Client: What is the target, and where does the antibody sit?

Consultant: It is a bacterial ClpX-type ZB domain-containing protein. The site spans loops, strands and helices, mixing aromatic, polar and charged side chains.

Client: Here is the target: MKNSNAKESNVITQTDWRLQGQDWLREELLRYERYAPVRHGSEHDHCEFCWVPFRSREVPGTVREGYVTQDRRWICDTCYEDFKLMFEWILET

And the starting Fv: VH: EVQLVQSGAEVKKPGASVKVSCKASGYISPDDYFHWVRQAPGQGLEWIGYIGNKNGVTTYRRKFQGRVTMTADTSTSTVYMELSSLRSEDTAVYYCARSHDRYGGNRFDYWGQGTLVTVSS VL: DVQVTQSPSSLSASVGDRVTITCRSSQSLEDSYFPIFMSWYLHKPGKAPQLLIYENFFRASGVPDRFSGSGSGTDFTLTISSLQPEDFATYYCQQMFEGRLTFGQGTKVEIK

The predicted pose of the binder on its target:
């Protein structure tokens, strides 16, 4: 294959509105989980790329599961599929 | 507690540039974004763009692309907006606002006091 | 270009009234995996705008519970359940979609 593997040459690139210099997420180990907040109350988290909210309850415009780092940073399914090669994520089974 | 203090009012001629500053005090996170919003007389609020505090990433509304430049000086916790090729319709109160969320989100929880920019011949 | 249409443009009301303001986005969502996020602001002359609601229905810190947000898709509503004297102001919704932000044109709430 002659396709370039440019290694995410645009880490701070403006080719995608979701990319905002998230270099600290490179090579992270991810787990797929149903969302559960780590804090009390009605708090929620967001996807690190598209900002879609994660909620444990069904709420329009939110997601219930996705990929999470060991320090509990969340990535939705769409952004995982779009950026997994760029960030070289490792999926834990 | 975050406070945003903007530079004072400006009077400019058509064709000039203006640079408005916004100094943040209190806890400012590397993940914070600063937005600029203006309100012309008799008009509503208009979003201009944002700059990320740490990453320096900017996004401008299309109508301002090519005329606006946003910069940040992290050593002084100050962000700047420069608008060039001023026209009379750029007369407005210019606000800076902080969002703690990435892209800024649209959760602007702290605002500067506003800076009046008057463009007249 | 996306437009966010706010209704009504102005209204007159009395203290104690229930007030409803709507925002409708022209953004097509048919081919998008990403939602619209709506926030709401209160603005009085000579003061900076104040955040009321973010992410469609979360109240900002210190905002009284008479303010509530609702809606999804392209249609969103701010409700003030019992208008207070300090609530006479201009209200703005603000859409965020795919990193782009657009204010509605505003709704002026005046004392009857």
């Amino acid at each position: 294959m002659k396709n370039s593997n440019a290694k995410e040459s645009n880490v701070i690139t403006q080719t995608d509105w979701r990319l905002q210099g998230q270099d600290w997420l490179r090579e992270e180990l991810l787990r797929y989980e149903r969302y559960a907040p780590v804090r009390h109350g009605s708090e929620h988290d967001h996807c690190e790329f598209c900002w879609v909210p994660f909620r444990s309850r069904e709420v329009p415009g939110t997601v219930r599961e996705g990929y999470v780092t060991q320090d509990r940073r969340w990535i939705c399914d769409t952004c995982y599929e779009d950026f997994k090669l760029m960030f070289e994520w490792i999926l834990e089974t | 507690e975050v406070q945003l203090v903007q530079s004072g009012a400006e009077v400019k001629k058509p064709g000039a540039s203006v640079k408005v500053s916004c100094k943040a005090s209190g806890y400012i996170s590397p993940d914070d974004y600063f937005h600029w919003v203006r309100q012309a007389p008799g008009q509503g609020l208009e979003w201009i763009g944002y700059i990320g505090n740490k990453n320096g990433v900017t996004t401008y509304r299309r109508k301002f692309q090519g005329r606006v430049t946003m910069t940040a000086d992290t050593s002084t916790s100050t962000v700047y907006m420069e608008l060039s090729s001023l026209r009379s319709e750029d007369t407005a109160v210019y606000y800076c606002a902080r969002s703690h969320d990435r892209y800024g989100g649209n959760r602007f929880d702290y605002w500067g006091q506003g800076t009046l920019v008057t463009v007249s011949s | 270009d996306v437009q966010v249409t706010q209704s009504p443009s102005s209204l007159s009301a009395s203290v104690g009234d229930r007030v409803t303001i709507t925002c409708r986005s022209s953004q097509s969502l048919e081919d998008s995996y990403f939602p619209i996020f709506m926030s709401w602001y209160l603005h009085k002359p000579g003061k900076a705008p104040q955040l009321l609601i973010y992410e469609n229905f979360f109240r900002a810190s210190g905002v009284p519970d008479r303010f509530s947000g609702s809606g999804s898709g392209t249609d969103f509503t701010l409700t003030i359940s019992s208008l207070q004297p300090e609530d006479f102001a201009t209200y703005y919704c603000q859409q965020m979609f795919e990193g782009r932000l657009t204010f509605g044109q505003g709704t002026k709430v005046e004392i009857k």

Consultant: Numbering is sequential along each chain; HC and LC mark the antibody's heavy and light chains. All structures and binding effects here are predictions, not measurements, and may be mistaken.

Client: What does LC E to L at position 98 do?

Consultant: LC E98 rests against target W17. Computed binding goes down sharply, and the mutant has no reliable pose. Despite its aromatic neighbor, this position may need a polar tip.

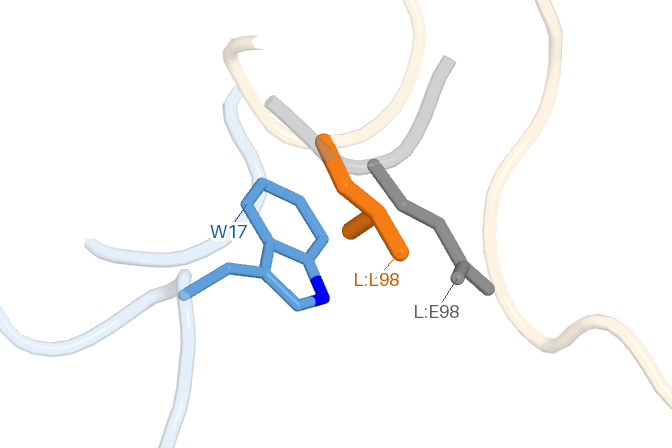
LC E to L at position 98 beside target W17, with the old side chain gray, the new one orange and target residues blue. Each close-up shows one of several predicted models, with close polar atoms joined by dashes; the text goes by what most predictions agree on, which may be fewer bonds.

Client: And HC Y to F at position 33 with LC F to Q at position 57?

Consultant: HC Y33 hydrogen-bonds to target Q20, and LC F57 contacts target V59. The pair is predicted to weaken binding, leaving the placement uncertain. Losing either the hydroxyl or the hydrophobic ring could be responsible.

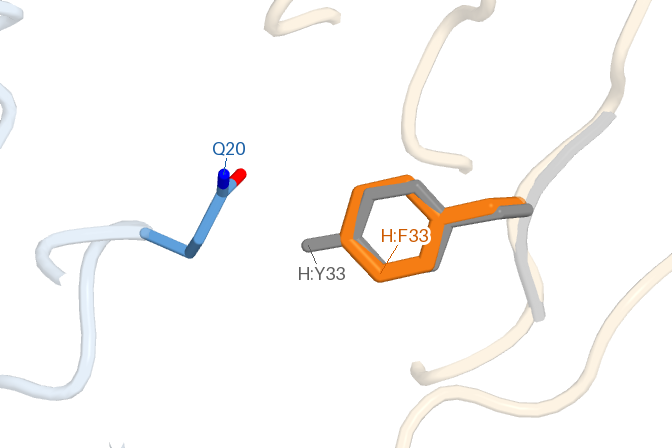
HC Y to F at position 33, with target Q20.

Client: What about LC M to L at position 96?

Consultant: LC M96 only grazes target W51. The mutant comes out far behind in the prediction, without a dependable pose. So slight a contact does not explain the loss.

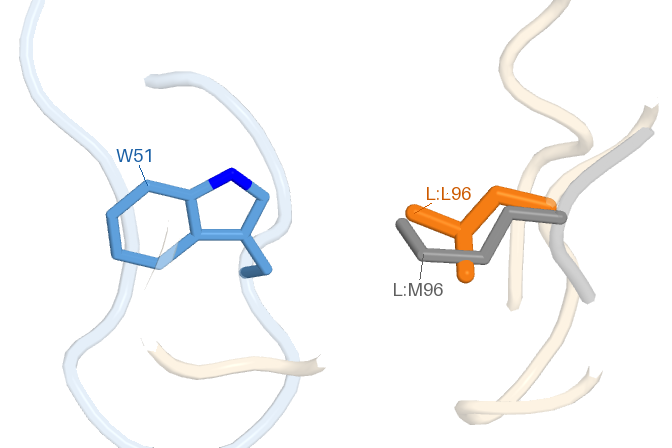
LC M to L at position 96, with target W51.

Client: How does LC E to Y at position 98 fare?

Consultant: This again replaces the glutamate against target W17. Predicted binding is much weaker, with no clear docking. An aromatic ring apparently suits this spot no better than leucine.

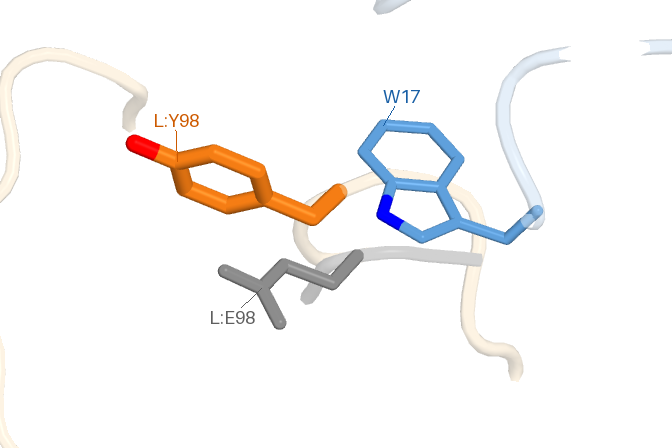
LC E to Y at position 98, with target W17.

Client: And HC D to I at position 101 with HC Y to F at position 103?

Consultant: Both original residues touch target W51, and HC Y103 also meets target Q20. Computed binding goes down, and the pose is unsettled. Both mutations remove polar groups, so either may matter.

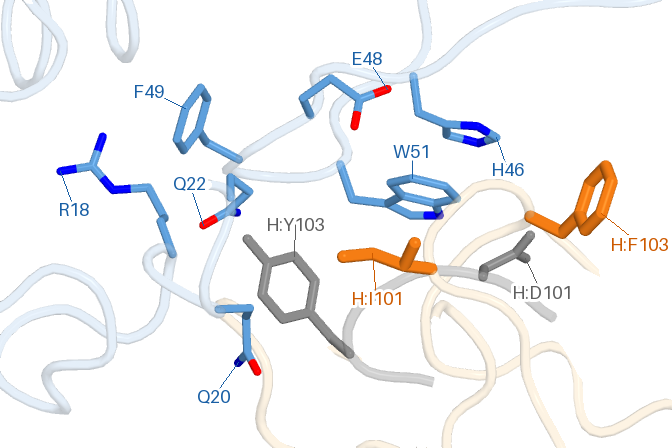
HC D to I at position 101 and Y to F at position 103, with target Q20, E48 and W51.

Client: What of HC Y to D at position 103 with LC M to S at position 96?

Consultant: The tyrosine lies against target Q20 and W51, while the methionine brushes W51. Together the mutations are predicted to diminish binding greatly. No trustworthy pose emerges; small polar replacements may leave the tryptophan poorly covered.

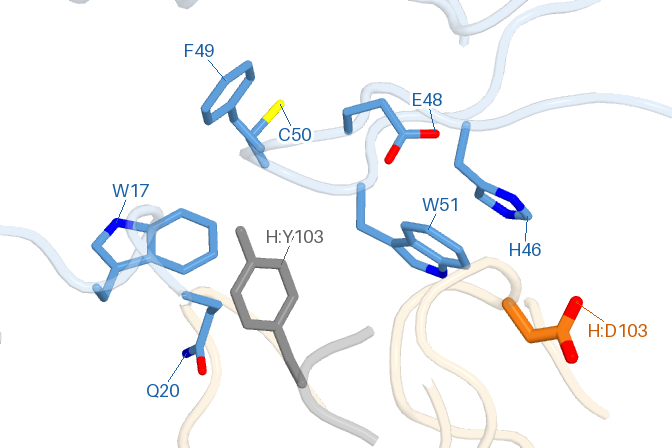
HC Y to D at position 103, with target Q20, E48 and W51.

Client: And HC Y to F at position 33 with LC G to S at position 99?

Consultant: The tyrosine hydrogen-bonds to target Q20, and the glycine skims target W17. Predicted binding is far weaker, with the placement unresolved. The missing hydroxyl may hurt, or serine may crowd the loop.

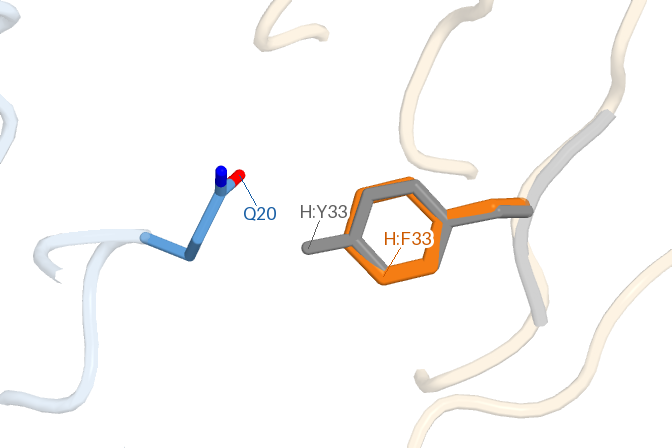
HC Y to F at position 33, with target Q20.

Client: What happens with HC K to R at position 54?

Consultant: HC K54 has no consistent target contact. The mutant comes out ahead in the prediction and becomes the parent. Arginine lies against target W24, plausibly because its flat guanidinium suits the ring, despite target R73's positive charge nearby. HC Y33, Y50 and N55 gain contacts with target W51, Q20 and G21, respectively. Meanwhile, HC R102 loses its salt bridge to target E48, and HC Y103 leaves target W51.

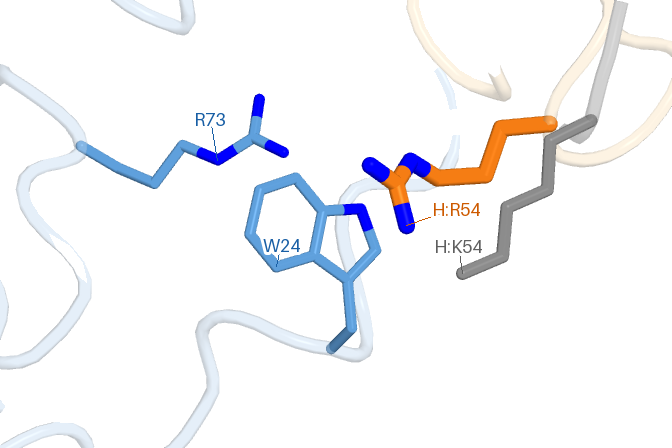
HC K to R at position 54, with target W24 and R73.

Client: And HC R to N at position 54 with LC G to A at position 99?

Consultant: The arginine covers target W24; the glycine lightly touches target W17 and W51. Computed binding goes down steeply, without a credible pose. Asparagine may be too short, or alanine's methyl may not fit.

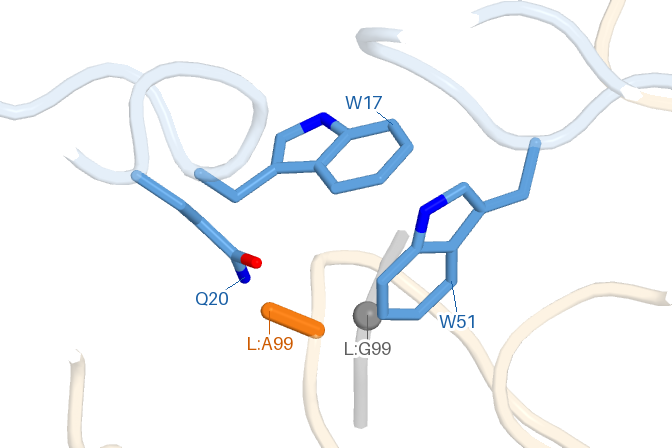
LC G to A at position 99, with target W17, Q20 and W51.

Client: How about LC F to W at position 34?

Consultant: LC F34 nestles among target W17, R18, C50 and T78. The mutation is predicted to weaken binding. Tryptophan keeps those partners, but HC Y50 stops packing against target Q20. The larger ring may shift the fit.

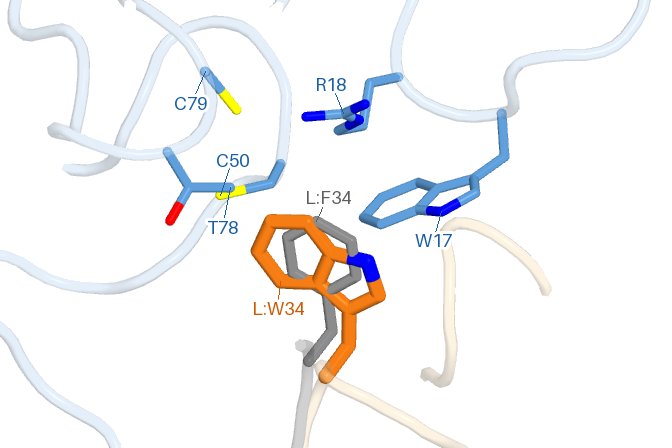
LC F to W at position 34, with target W17, R18, C50 and T78.

Client: And LC Y to S at position 33 with LC F to D at position 34?

Consultant: LC Y33 touches target T78, beside the patch that LC F34 fills. The mutant falls far behind in the prediction and cannot be placed reliably. Removing both rings probably sacrifices packing, and burying aspartate would be costly.

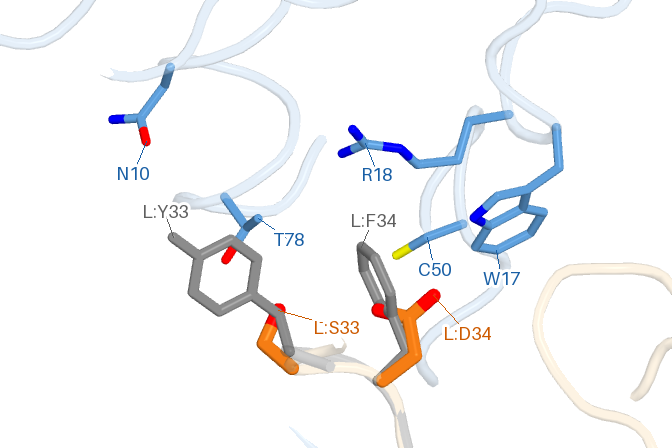
LC Y to S at position 33 and F to D at position 34, with target W17, R18, C50 and T78.

Client: What does HC D to K at position 101 do?

Consultant: In the parent, HC D101 touches and hydrogen-bonds to target W51, close to the similarly negative target E48. Computed binding goes up greatly, making this mutant the parent. Lysine lies along target E48 and W51 and hydrogen-bonds to E48's backbone, while its own backbone bonds to target H46. Relieving charge repulsion likely outweighs the packing lost by HC Y50 and LC M96.

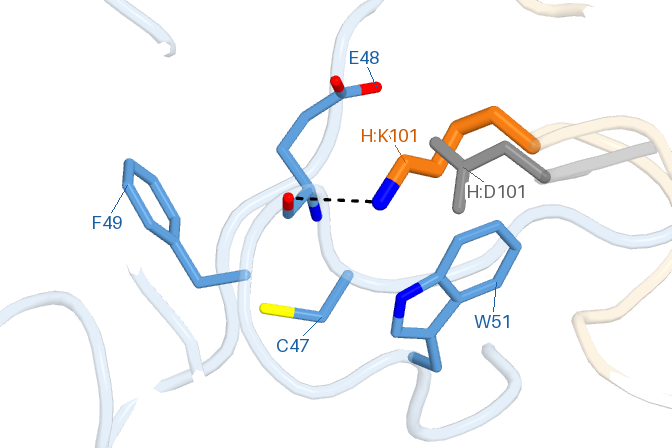
HC D to K at position 101, with target E48 and W51.

Client: And LC Y to R at position 33 with LC L to F at position 101?

Consultant: Neither residue steadily touches the target in this parent. The pair is predicted to strengthen binding, and both mutations carry forward. LC R33 forms a salt bridge with target D82, though near target R18, and LC F101 meets target W51. HC Y50 and R102 gain packing against target Q20 and R73, respectively. Charge pairing, aromatic contact or both could account for the gain.

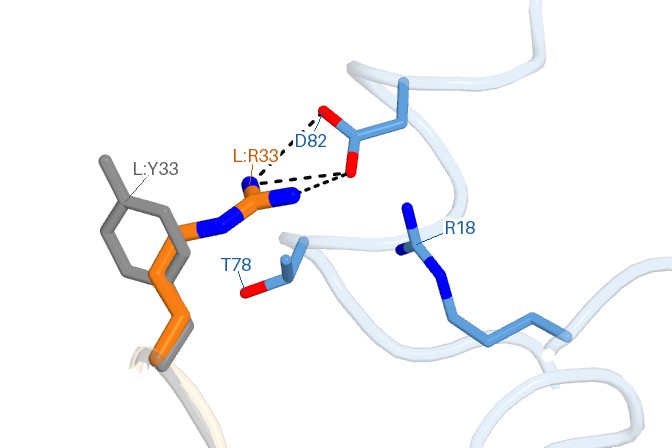
LC Y to R at position 33, with target R18, T78 and D82.

Client: What about HC G to V at position 105?

Consultant: HC G105 just reaches target W51. Predicted binding is about the same, so the parent stays. Valine packs against that tryptophan, but contacts shift around HC K101 and Y50, perhaps cancelling any benefit.

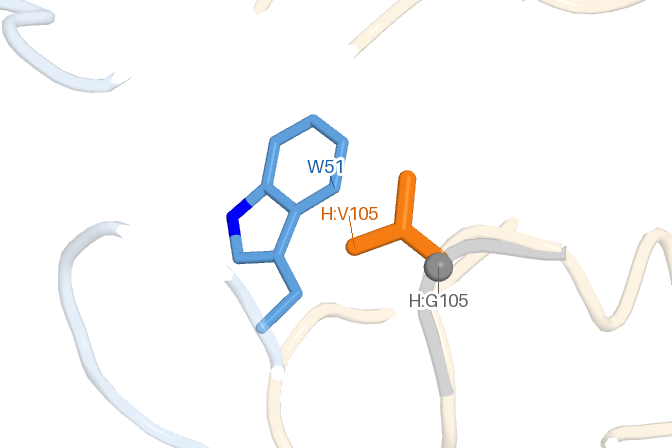
HC G to V at position 105, with target W51.

Client: And LC E to K at position 98?

Consultant: The glutamate still rests on target W17. Computed binding is essentially unchanged, and the parent is kept. Lysine preserves that contact, while LC Y54 gains packing against target H44. Given the leucine and tyrosine results, a flexible chain with either charge seems to fit.

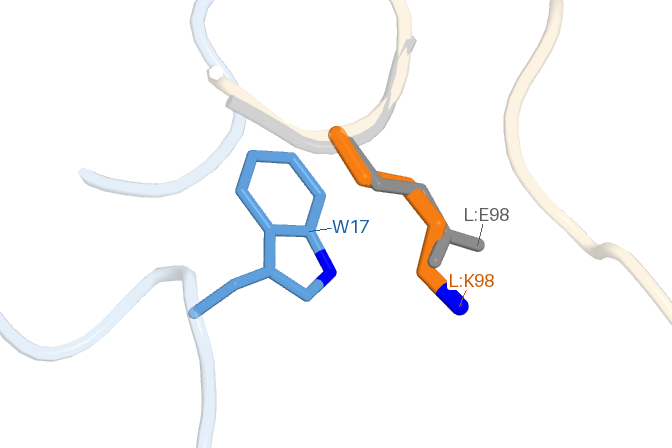
LC E to K at position 98, with target W17.

Client: How does HC D to G at position 31 fare with HC T to N at position 59?

Consultant: HC D31 forms a salt bridge with target R73; HC T59 grazes target Q20. Predicted binding is much weaker. Neither replacement holds a target contact, and HC Y50 and R102 lose packing. The broken salt bridge is a plausible cause, though no mutant isolates it.

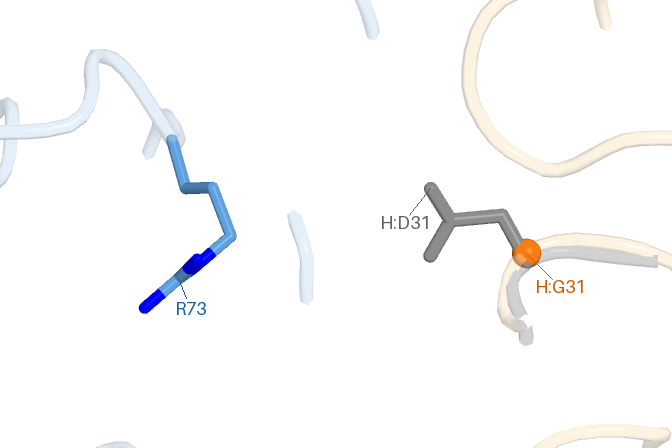
HC D to G at position 31, with target R73.

Client: And LC Y to W at position 54 with LC E to M at position 55?

Consultant: The framework tyrosine brushes target H44. LC E55 hydrogen-bonds to target H44 and H46 and touches target P53. The pair is predicted to diminish binding severely, leaving no convincing pose. Methionine cannot reproduce those bonds, and tryptophan may crowd the histidines.

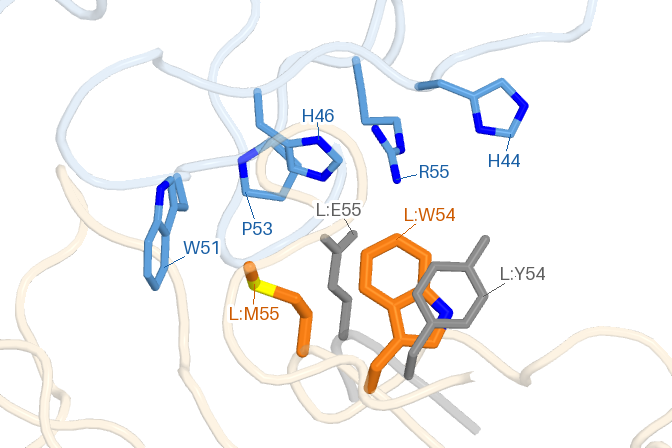
LC Y to W at position 54 and E to M at position 55, with target H44, H46 and P53.

Client: Which design ranks highest overall?

Consultant: The one combining HC R54 and K101 with LC R33 and F101. Its predicted binding is far stronger than the starting design's: VH: EVQLVQSGAEVKKPGASVKVSCKASGYISPDDYFHWVRQAPGQGLEWIGYIGNRNGVTTYRRKFQGRVTMTADTSTSTVYMELSSLRSEDTAVYYCARSHKRYGGNRFDYWGQGTLVTVSS VL: DVQVTQSPSSLSASVGDRVTITCRSSQSLEDSRFPIFMSWYLHKPGKAPQLLIYENFFRASGVPDRFSGSGSGTDFTLTISSLQPEDFATYYCQQMFEGRFTFGQGTKVEIK

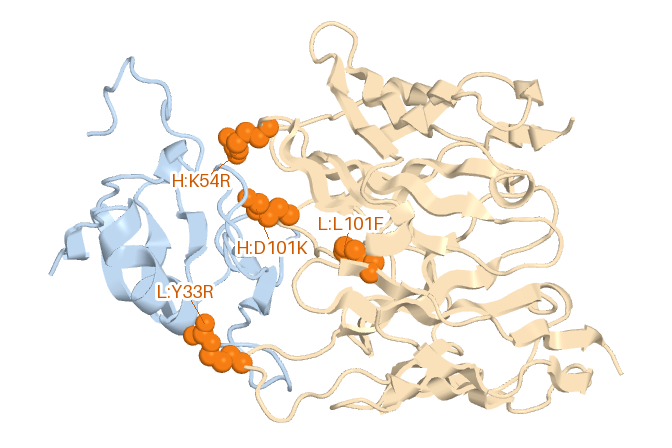
The final complex, with the target pale blue, the binder pale orange and side chains differing from the start as orange spheres.

Client: What does this target want from a binder?

Consultant: The predictions favor complementary charges: HC K101 at target E48, HC D31 at target R73, HC R102 at target D45 and LC R33 at target D82. They also favor hydrogen bonds from HC Y33, Y50 and N55 around target Q20, and from LC E55 to target H44 and H46.

For packing, they favor HC R54 against target W24, LC M96 and F101 against target W51, and LC F34 between target W17 and T78. The rings of LC F37, F57 and F58 cover the target stretch from P53 to G61.

They argue against acid at HC 101, leucine at LC 96, tryptophan at LC 34, and leucine or tyrosine in place of a flexible charged residue at LC 98. Keeping LC G99 also looks prudent, although that evidence comes only from paired mutations.